A nanobody and its variants against a bacterial N-acetyltransferase

The surface that this nanobody covered on its target, a bacterial N-acetyltransferase, had three parts. One was an extended stretch near the N-terminus, with backbone groups available for hydrogen bonding. Beside it lay a helix that mixed hydrophobic side chains with polar and charged ones, and beyond that came a helical patch near the C-terminus.

Target sequence: MSEHVLKHNQKENKYEFHIDGHIAYITYDNQDGVLHLTHTIVPDALAGKGLAKKLTIAVMNEIELQGLKVQPQCSYIVAFMEKNPEYQHLQG

Starting nanobody sequence: QLQLVESGGGLVQAGGSLRLSCTASGSAWSMGWFRQGPGKEREFVAVIWLELGVLYYVDSVKGRFTISRDNAKNTLYLQMNSLKSEDTAVYYCAATITRNRAYRYWGKGTRVTVSS

The predicted pose of the binder on its target:
């Protein structure tokens, strides 16, 4: 399967996949080391590839690498956290 | 339980290249490279989340370092190009076998020295 590079756009507070000229992304607000994950966007051109889930998992793992915490605000990520209890320790 | 063996370190002139290898004794969820320079804390360099197929790099090595894998050999590579004196460090391979866990398995490290 194709591999994707997770890009951390710190200037715009986004985590991104750049695929075929399109960008799937998660936005956040950083509140003293707790990343409030506000939106999850997968363009229609990239739909049907499981990218929202893949991006969310990558972002959770990257947040753990940094030793930070998360506050889900976007409805997709709220539901993701409920379905995937292994990431619930990251909630701050 | 999981054993990691690094190789490929050495002395190289600035602008040069090295390839590091890390062979794992079994499967991992994620493998990656960390490094510790003289007088510095250990820092993240590059990771692959193997089951996810996602790569991530620290900004200072983007465009110069490439992480790759040979799944048949359980081997992770770090191709390091355009080396700078700042890249001088002991490079450690690290892994976890469970999703979203701290890296529990570490190699002994391989030394990279970049001379000016």

The structures and binding effects described here were all predicted by a model, and none is an experimental finding. Residues are numbered sequentially along each chain, with no antibody numbering scheme, and belong to the binder unless marked as the target's.

In the starting design, G53 and L55 paired their backbone with that of target H4 and L6. W49, L52, V54 and Y56 lay along the helix running from target K54 to L65, while R99 and N100 reached target E86 and H89. Each mutant was made from the best design so far, called the parent, and compared with it.

The first mutant, R101G, removed an arginine in the CDR3 loop that only grazed target E64. The change was predicted to make the nanobody bind better, and this mutant became the parent. G101 had no steady contact, but nearby R99 gained packing against target I57 and a hydrogen bond to target N84. Glycine allows backbone angles that other residues resist, so it may have let the loop settle more comfortably.

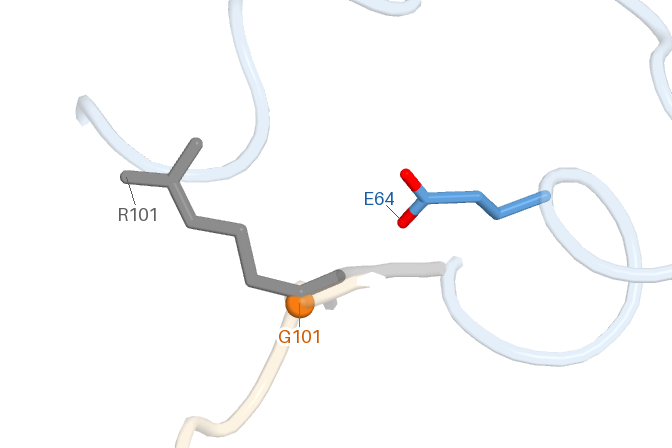
R101G is shown beside target E64, with the old side chain in gray, the new residue in orange and the target in blue. In every panel, a dashed line is a polar contact in that particular model; some don't hold up in repeat predictions, and the text doesn't count them.

W49Y and V54I came together. W49 had rested against target L6, A58, N61 and E62, and V54 against target L6, F17 and K54. Relative to the parent, the pair seemed in the model to strongly disfavor complex formation, and it was dropped. The mutant could not be placed reliably on the target. A smaller ring at 49 or an extra methyl group at 54 could have spoiled a close fit, but the two effects could not be separated.

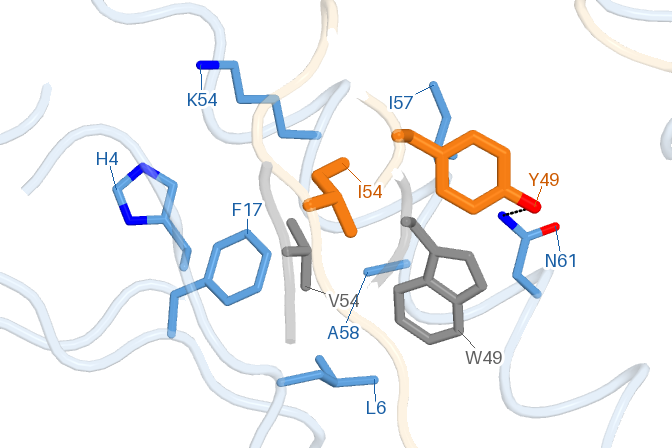
W49Y and V54I are shown with target H4, L6, F17, K54, I57, A58 and N61.

I97L rearranged the branching of a CDR3 side chain that had no lasting contact with the target. Binding of this mutant was expected to be on par with the parent's, so the parent stayed. L97 also made no steady contact, and R99 lost its packing on target I57. A conservative swap outside the contact surface probably had little to disturb.

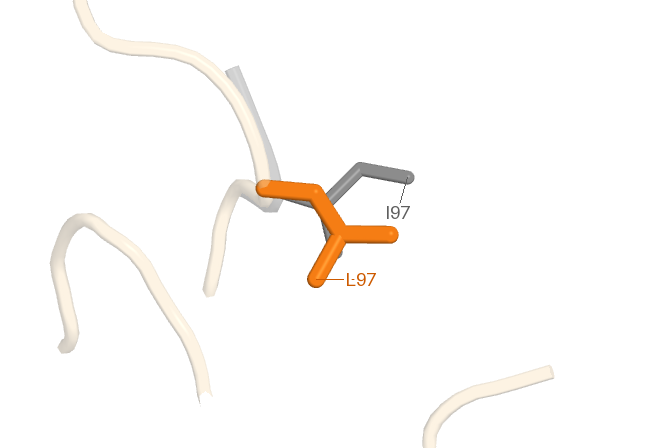
I97L is shown with no target residue near enough to be drawn.

Y56F took the hydroxyl from a tyrosine that lay against target L6 and E62 and hydrogen-bonded to the latter. With it in place, predicted binding was about the same as the parent's, and the change was not kept. F56 lacked the hydrogen bond but packed against target L6, H8 and E62. The hydroxyl thus appeared dispensable as long as the ring remained.

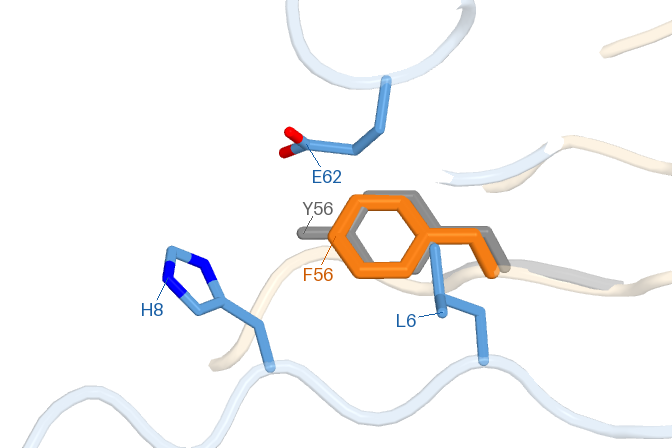
Y56F is shown with target L6, H8 and E62.

L52R replaced a leucine that sat on target K54, I57 and A58. It made the nanobody bind far worse in the prediction and was discarded. No dependable bound arrangement emerged. The likely reason was that a long, positively charged side chain suited neither the small hydrophobic patch nor the like charge of target K54.

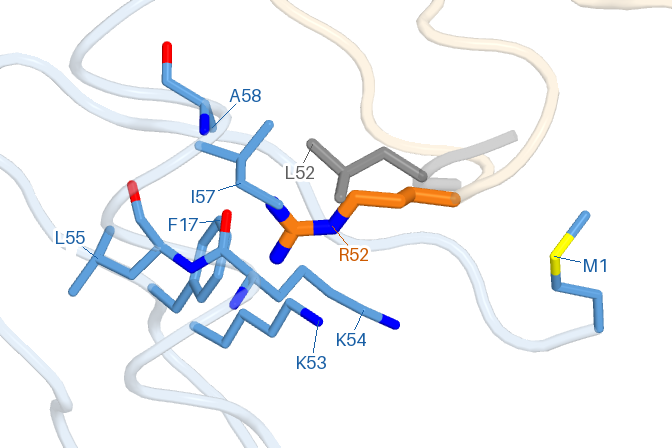
L52R is laid onto the parent's pose, among target residues that include F17, K53, K54, I57 and A58.

The next mutant combined W49Q with N100R. W49 had lain across the target's central helix, while N100 had touched target E86 and Y87 and hydrogen-bonded to the backbone of the former. These changes were predicted to leave complex formation much less favorable than for the parent, which was retained. The model found no convincing placement. Glutamine may have offered too little nonpolar surface, or arginine may have crowded the loop, or both.

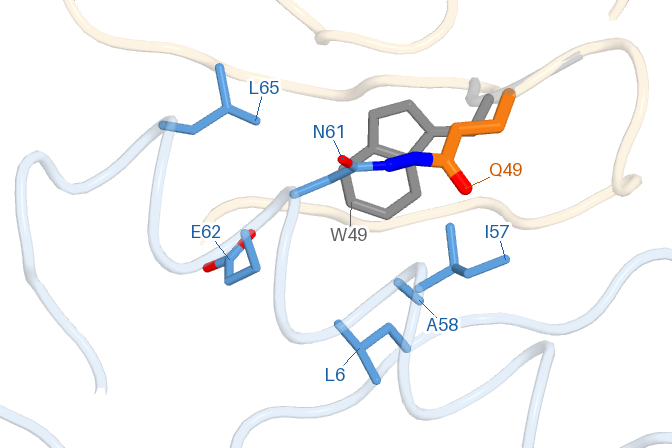
W49Q is shown with target L6, I57, A58, N61, E62 and L65.

L52Y and Y56L put a ring where leucine had met target K54, I57 and A58, and a leucine where a ring had met target L6 and E62. Expected binding was far weaker than the parent's, and neither change was carried forward. The bound geometry was too uncertain to read contacts from. Since the overall composition was unchanged, the result suggested that side-chain shape mattered at one or both sites.

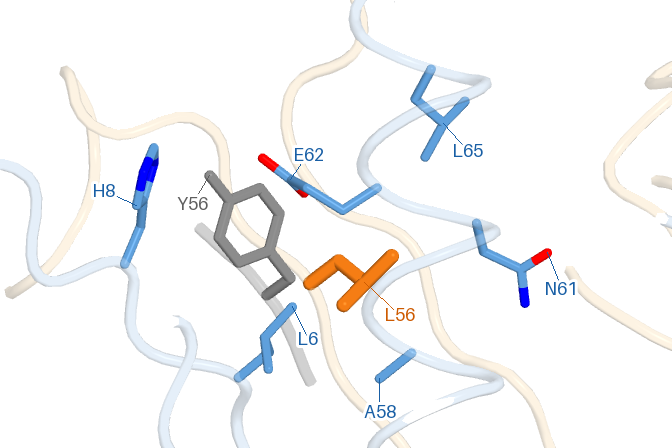
Y56L is shown with target L6, H8, A58, N61, E62 and L65.

W49S removed the large ring from the target's central helix, and R99K accompanied it. R99 had packed against target I57 and Y87, hydrogen-bonded to target N84 and formed a salt bridge with target E86. With both changes in place, computed binding was much weaker than for the parent, and the pair was set aside. Again no reliable complex was obtained. Lysine preserved the charge while serine preserved almost nothing of tryptophan, making W49S the likelier cause, though it was not tested alone.

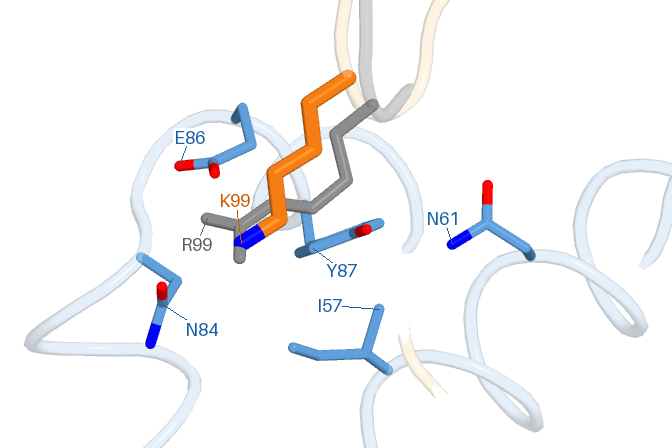
R99K is laid onto the parent's pose, with target I57, N61, N84, E86 and Y87.

W49L and N100E altered the tryptophan that touched target L6, A58, N61 and E62 and the asparagine that touched target E86 and Y87. Together they made modelled binding far worse, so the parent stood. L49 reached only target N61, and E100 only target E86. Although Y56 gained contacts with target A58, L52 came away from target K54 and A58, and V54 from target L6. The hydrophobic cluster seemed to have loosened, and placing one glutamate against another may have added repulsion.

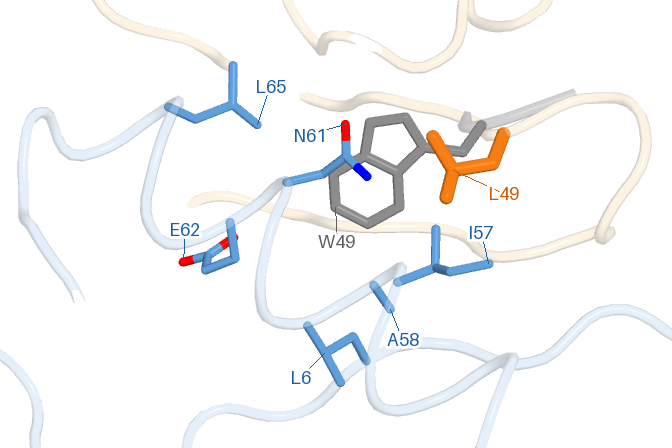
W49L is shown with target L6, I57, A58, N61, E62 and L65.

V47W enlarged a residue that had just brushed target L65, while Y56R replaced the tyrosine on target L6 and E62. Relative to the parent, the pair seemed to leave predicted complex formation unaffected, and it was not adopted. W47 and F34 now packed against target L65. R56 still lay on target L6 and E62, with a salt bridge to that glutamate and a hydrogen bond to target H8. W29 and W49 gained hydrogen bonds to target N61, but W49 lost target L6 and A58, and R99 lost target I57. The gains and losses may simply have cancelled.

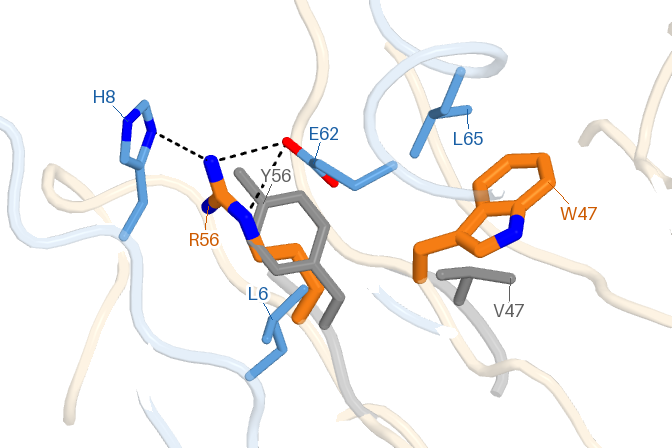
V47W and Y56R are shown with target L6, H8, E62 and L65.

R99N shortened and neutralized the arginine that engaged target I57, N84, E86 and Y87. This mutant was expected to bind about as well as the parent, which remained in place. N99 only skimmed target N61, E86 and Y87, while Y56 picked up target H8. The contacts did not explain why losing so much cost so little, though exposed salt bridges often contribute little because water competes for both partners.

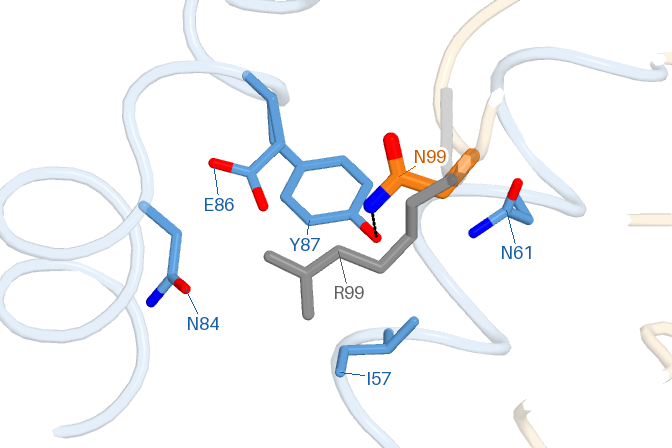
R99N is shown with target I57, N61, N84, E86 and Y87.

Y56N put a small amide where the tyrosine had covered target L6 and E62. With this change, predicted binding was weaker than for the parent, and it was rejected. N56 still hydrogen-bonded to target E62 but lost the packing, and new contacts from F34 to target L65 and from R99 to target Y87 did not compensate. Read beside Y56F, this suggested that packing mattered more here than the hydrogen bond.

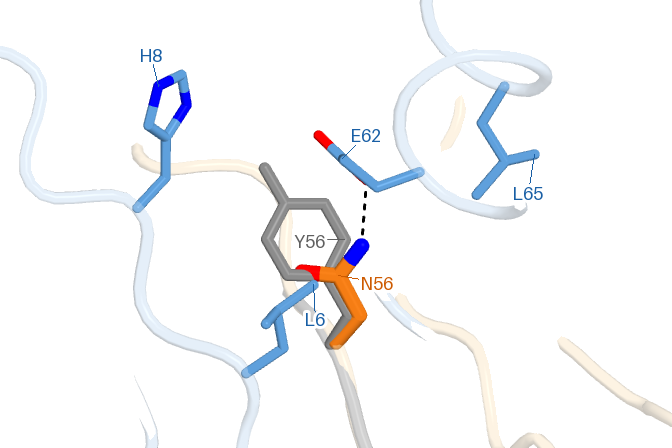
Y56N is shown with target L6, H8, E62 and L65.

W29Y was paired with N100G. W29, in CDR1, had leaned on target I57 and N61, and N100 on target E86 and Y87. The pair made no appreciable difference to computed binding and was not kept. Both new residues touched the target only lightly, W49 lost target L6, and R99 lost target I57. Neither original side chain appeared essential, although one change could have masked the other.

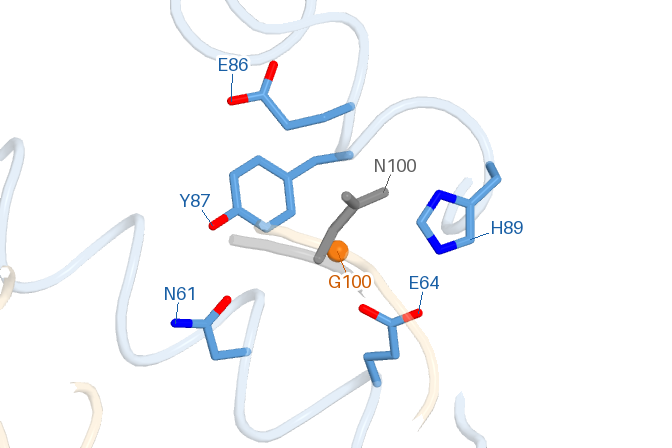
N100G is shown with target N61, E64, E86, Y87 and H89.

N100G was then combined with W49S, removing both the amide next to target E86 and Y87 and the ring over target A58, N61 and E62. The model indicated that this pair greatly disfavored complex formation relative to the parent, and it was dropped. There was no trustworthy pose to inspect. Because N100G had been tolerated alongside W29Y, suspicion fell mainly on the loss of W49.

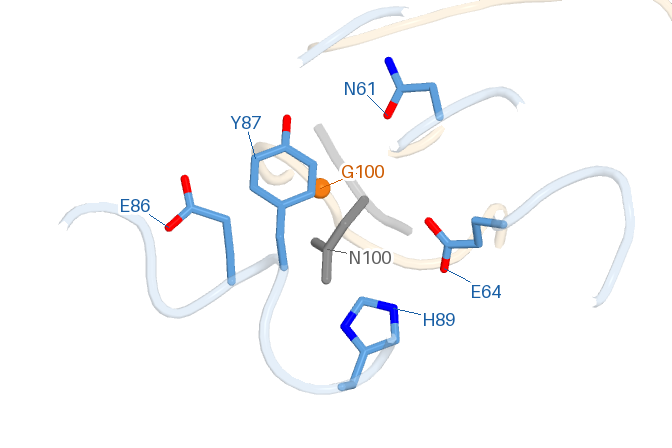
N100G, from the mutant that also carried W49S, is shown with target N61, E64, E86, Y87 and H89.

N100A left just a methyl group where asparagine had contacted target Y87 and hydrogen-bonded to the backbone of target E86. Binding was expected to be stronger than the parent's, and this mutant, which also carried R101G, became the new parent. A100 gave up the hydrogen bond but still packed on both target residues. G101 gained a backbone hydrogen bond to target E64, and F34 met target L65. A compact side chain may have let the loop sit closer while preserving packing that glycine could not supply.

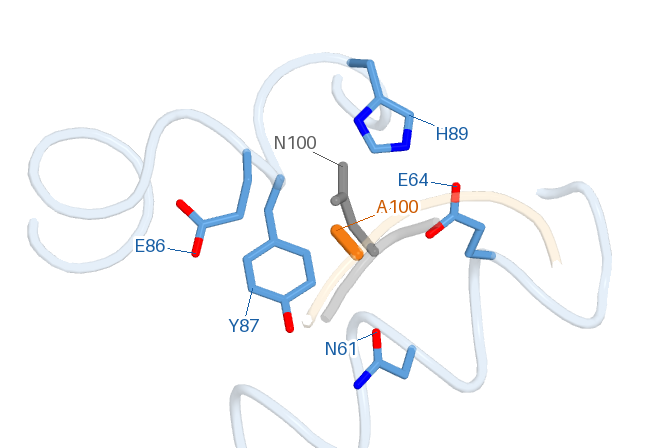
N100A is shown with target N61, E64, E86, Y87 and H89.

Y56V put a short, branched residue in place of the tyrosine on target L6 and E62. With valine there, modelled binding was weaker than for the new parent, so tyrosine stayed. V56 scarcely reached target L6, E62 and L65, although L52 gained a backbone hydrogen bond to target K54. Hydrophobicity alone was apparently insufficient, and the site seemed to need the reach shared by tyrosine, phenylalanine and arginine.

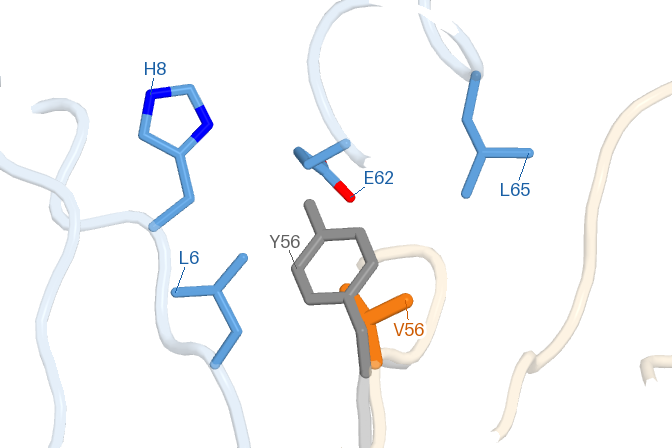
Y56V is shown with target L6, H8, E62 and L65.

A102G and Y103R changed an alanine that was marginally in touch with target E64 and a tyrosine that rested on target L65. Together they were predicted to make the nanobody bind better, and both were kept. Neither new residue held a steady contact. W29 gained a hydrogen bond to target N61 and V54 packed on target A58, while W49 lost target L6 and R99 lost target I57 and N84. These shifts did not clearly explain the gain, which may have come from a change in loop shape and could not be assigned to either change alone.

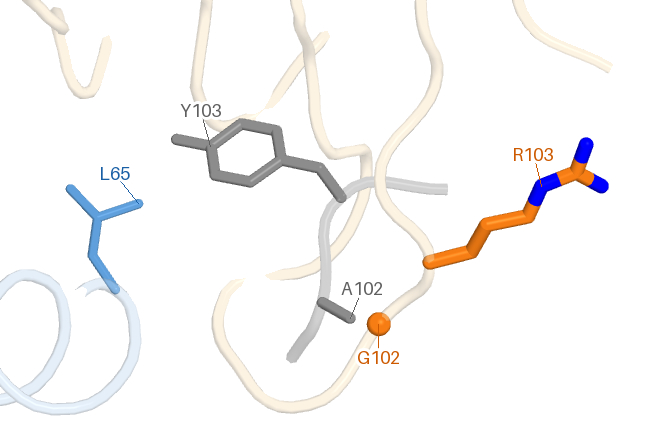
A102G and Y103R are shown with target L65.

That mutant was the best design overall. It carried N100A, R101G, A102G and Y103R, had a confidently modelled interface, and was predicted to bind far better than the start.

Final nanobody sequence: QLQLVESGGGLVQAGGSLRLSCTASGSAWSMGWFRQGPGKEREFVAVIWLELGVLYYVDSVKGRFTISRDNAKNTLYLQMNSLKSEDTAVYYCAATITRAGGRRYWGKGTRVTVSS

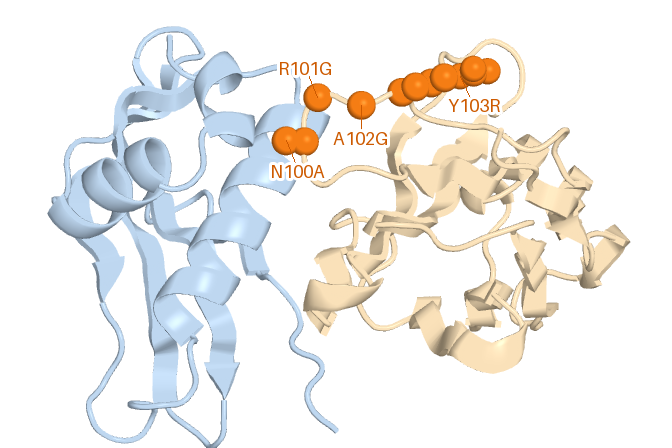
The whole final complex is shown with the target in pale blue, the binder in pale orange and the side chains that differ from the start as orange spheres.

Against this target, the predictions favored a hydrophobic cluster beside a stretch of backbone pairing. G53 and L55 supplied the pairing with target H4 and L6, though neither was varied. The cluster had leucine at 52 on target K54, I57 and A58, valine at 54 against target L6 and F17, and tryptophan at 49 over target N61 and E62. Arginine at 52 was very costly in the model, as was every mutant lacking W49, although each of those carried a second change. Position 56 favored an aromatic or long side chain able to pack on target L6 and E62, and short ones such as asparagine and valine were best avoided.

In CDR3, the predictions favored small residues facing target E64, E86 and Y87, particularly alanine at 100 and glycine at 101, with a further gain from G102 and R103 as a pair. The salt bridge from R99 appeared optional. The best predicted binder kept its cluster residues unchanged and brought a less bulky loop to the neighboring polar surface.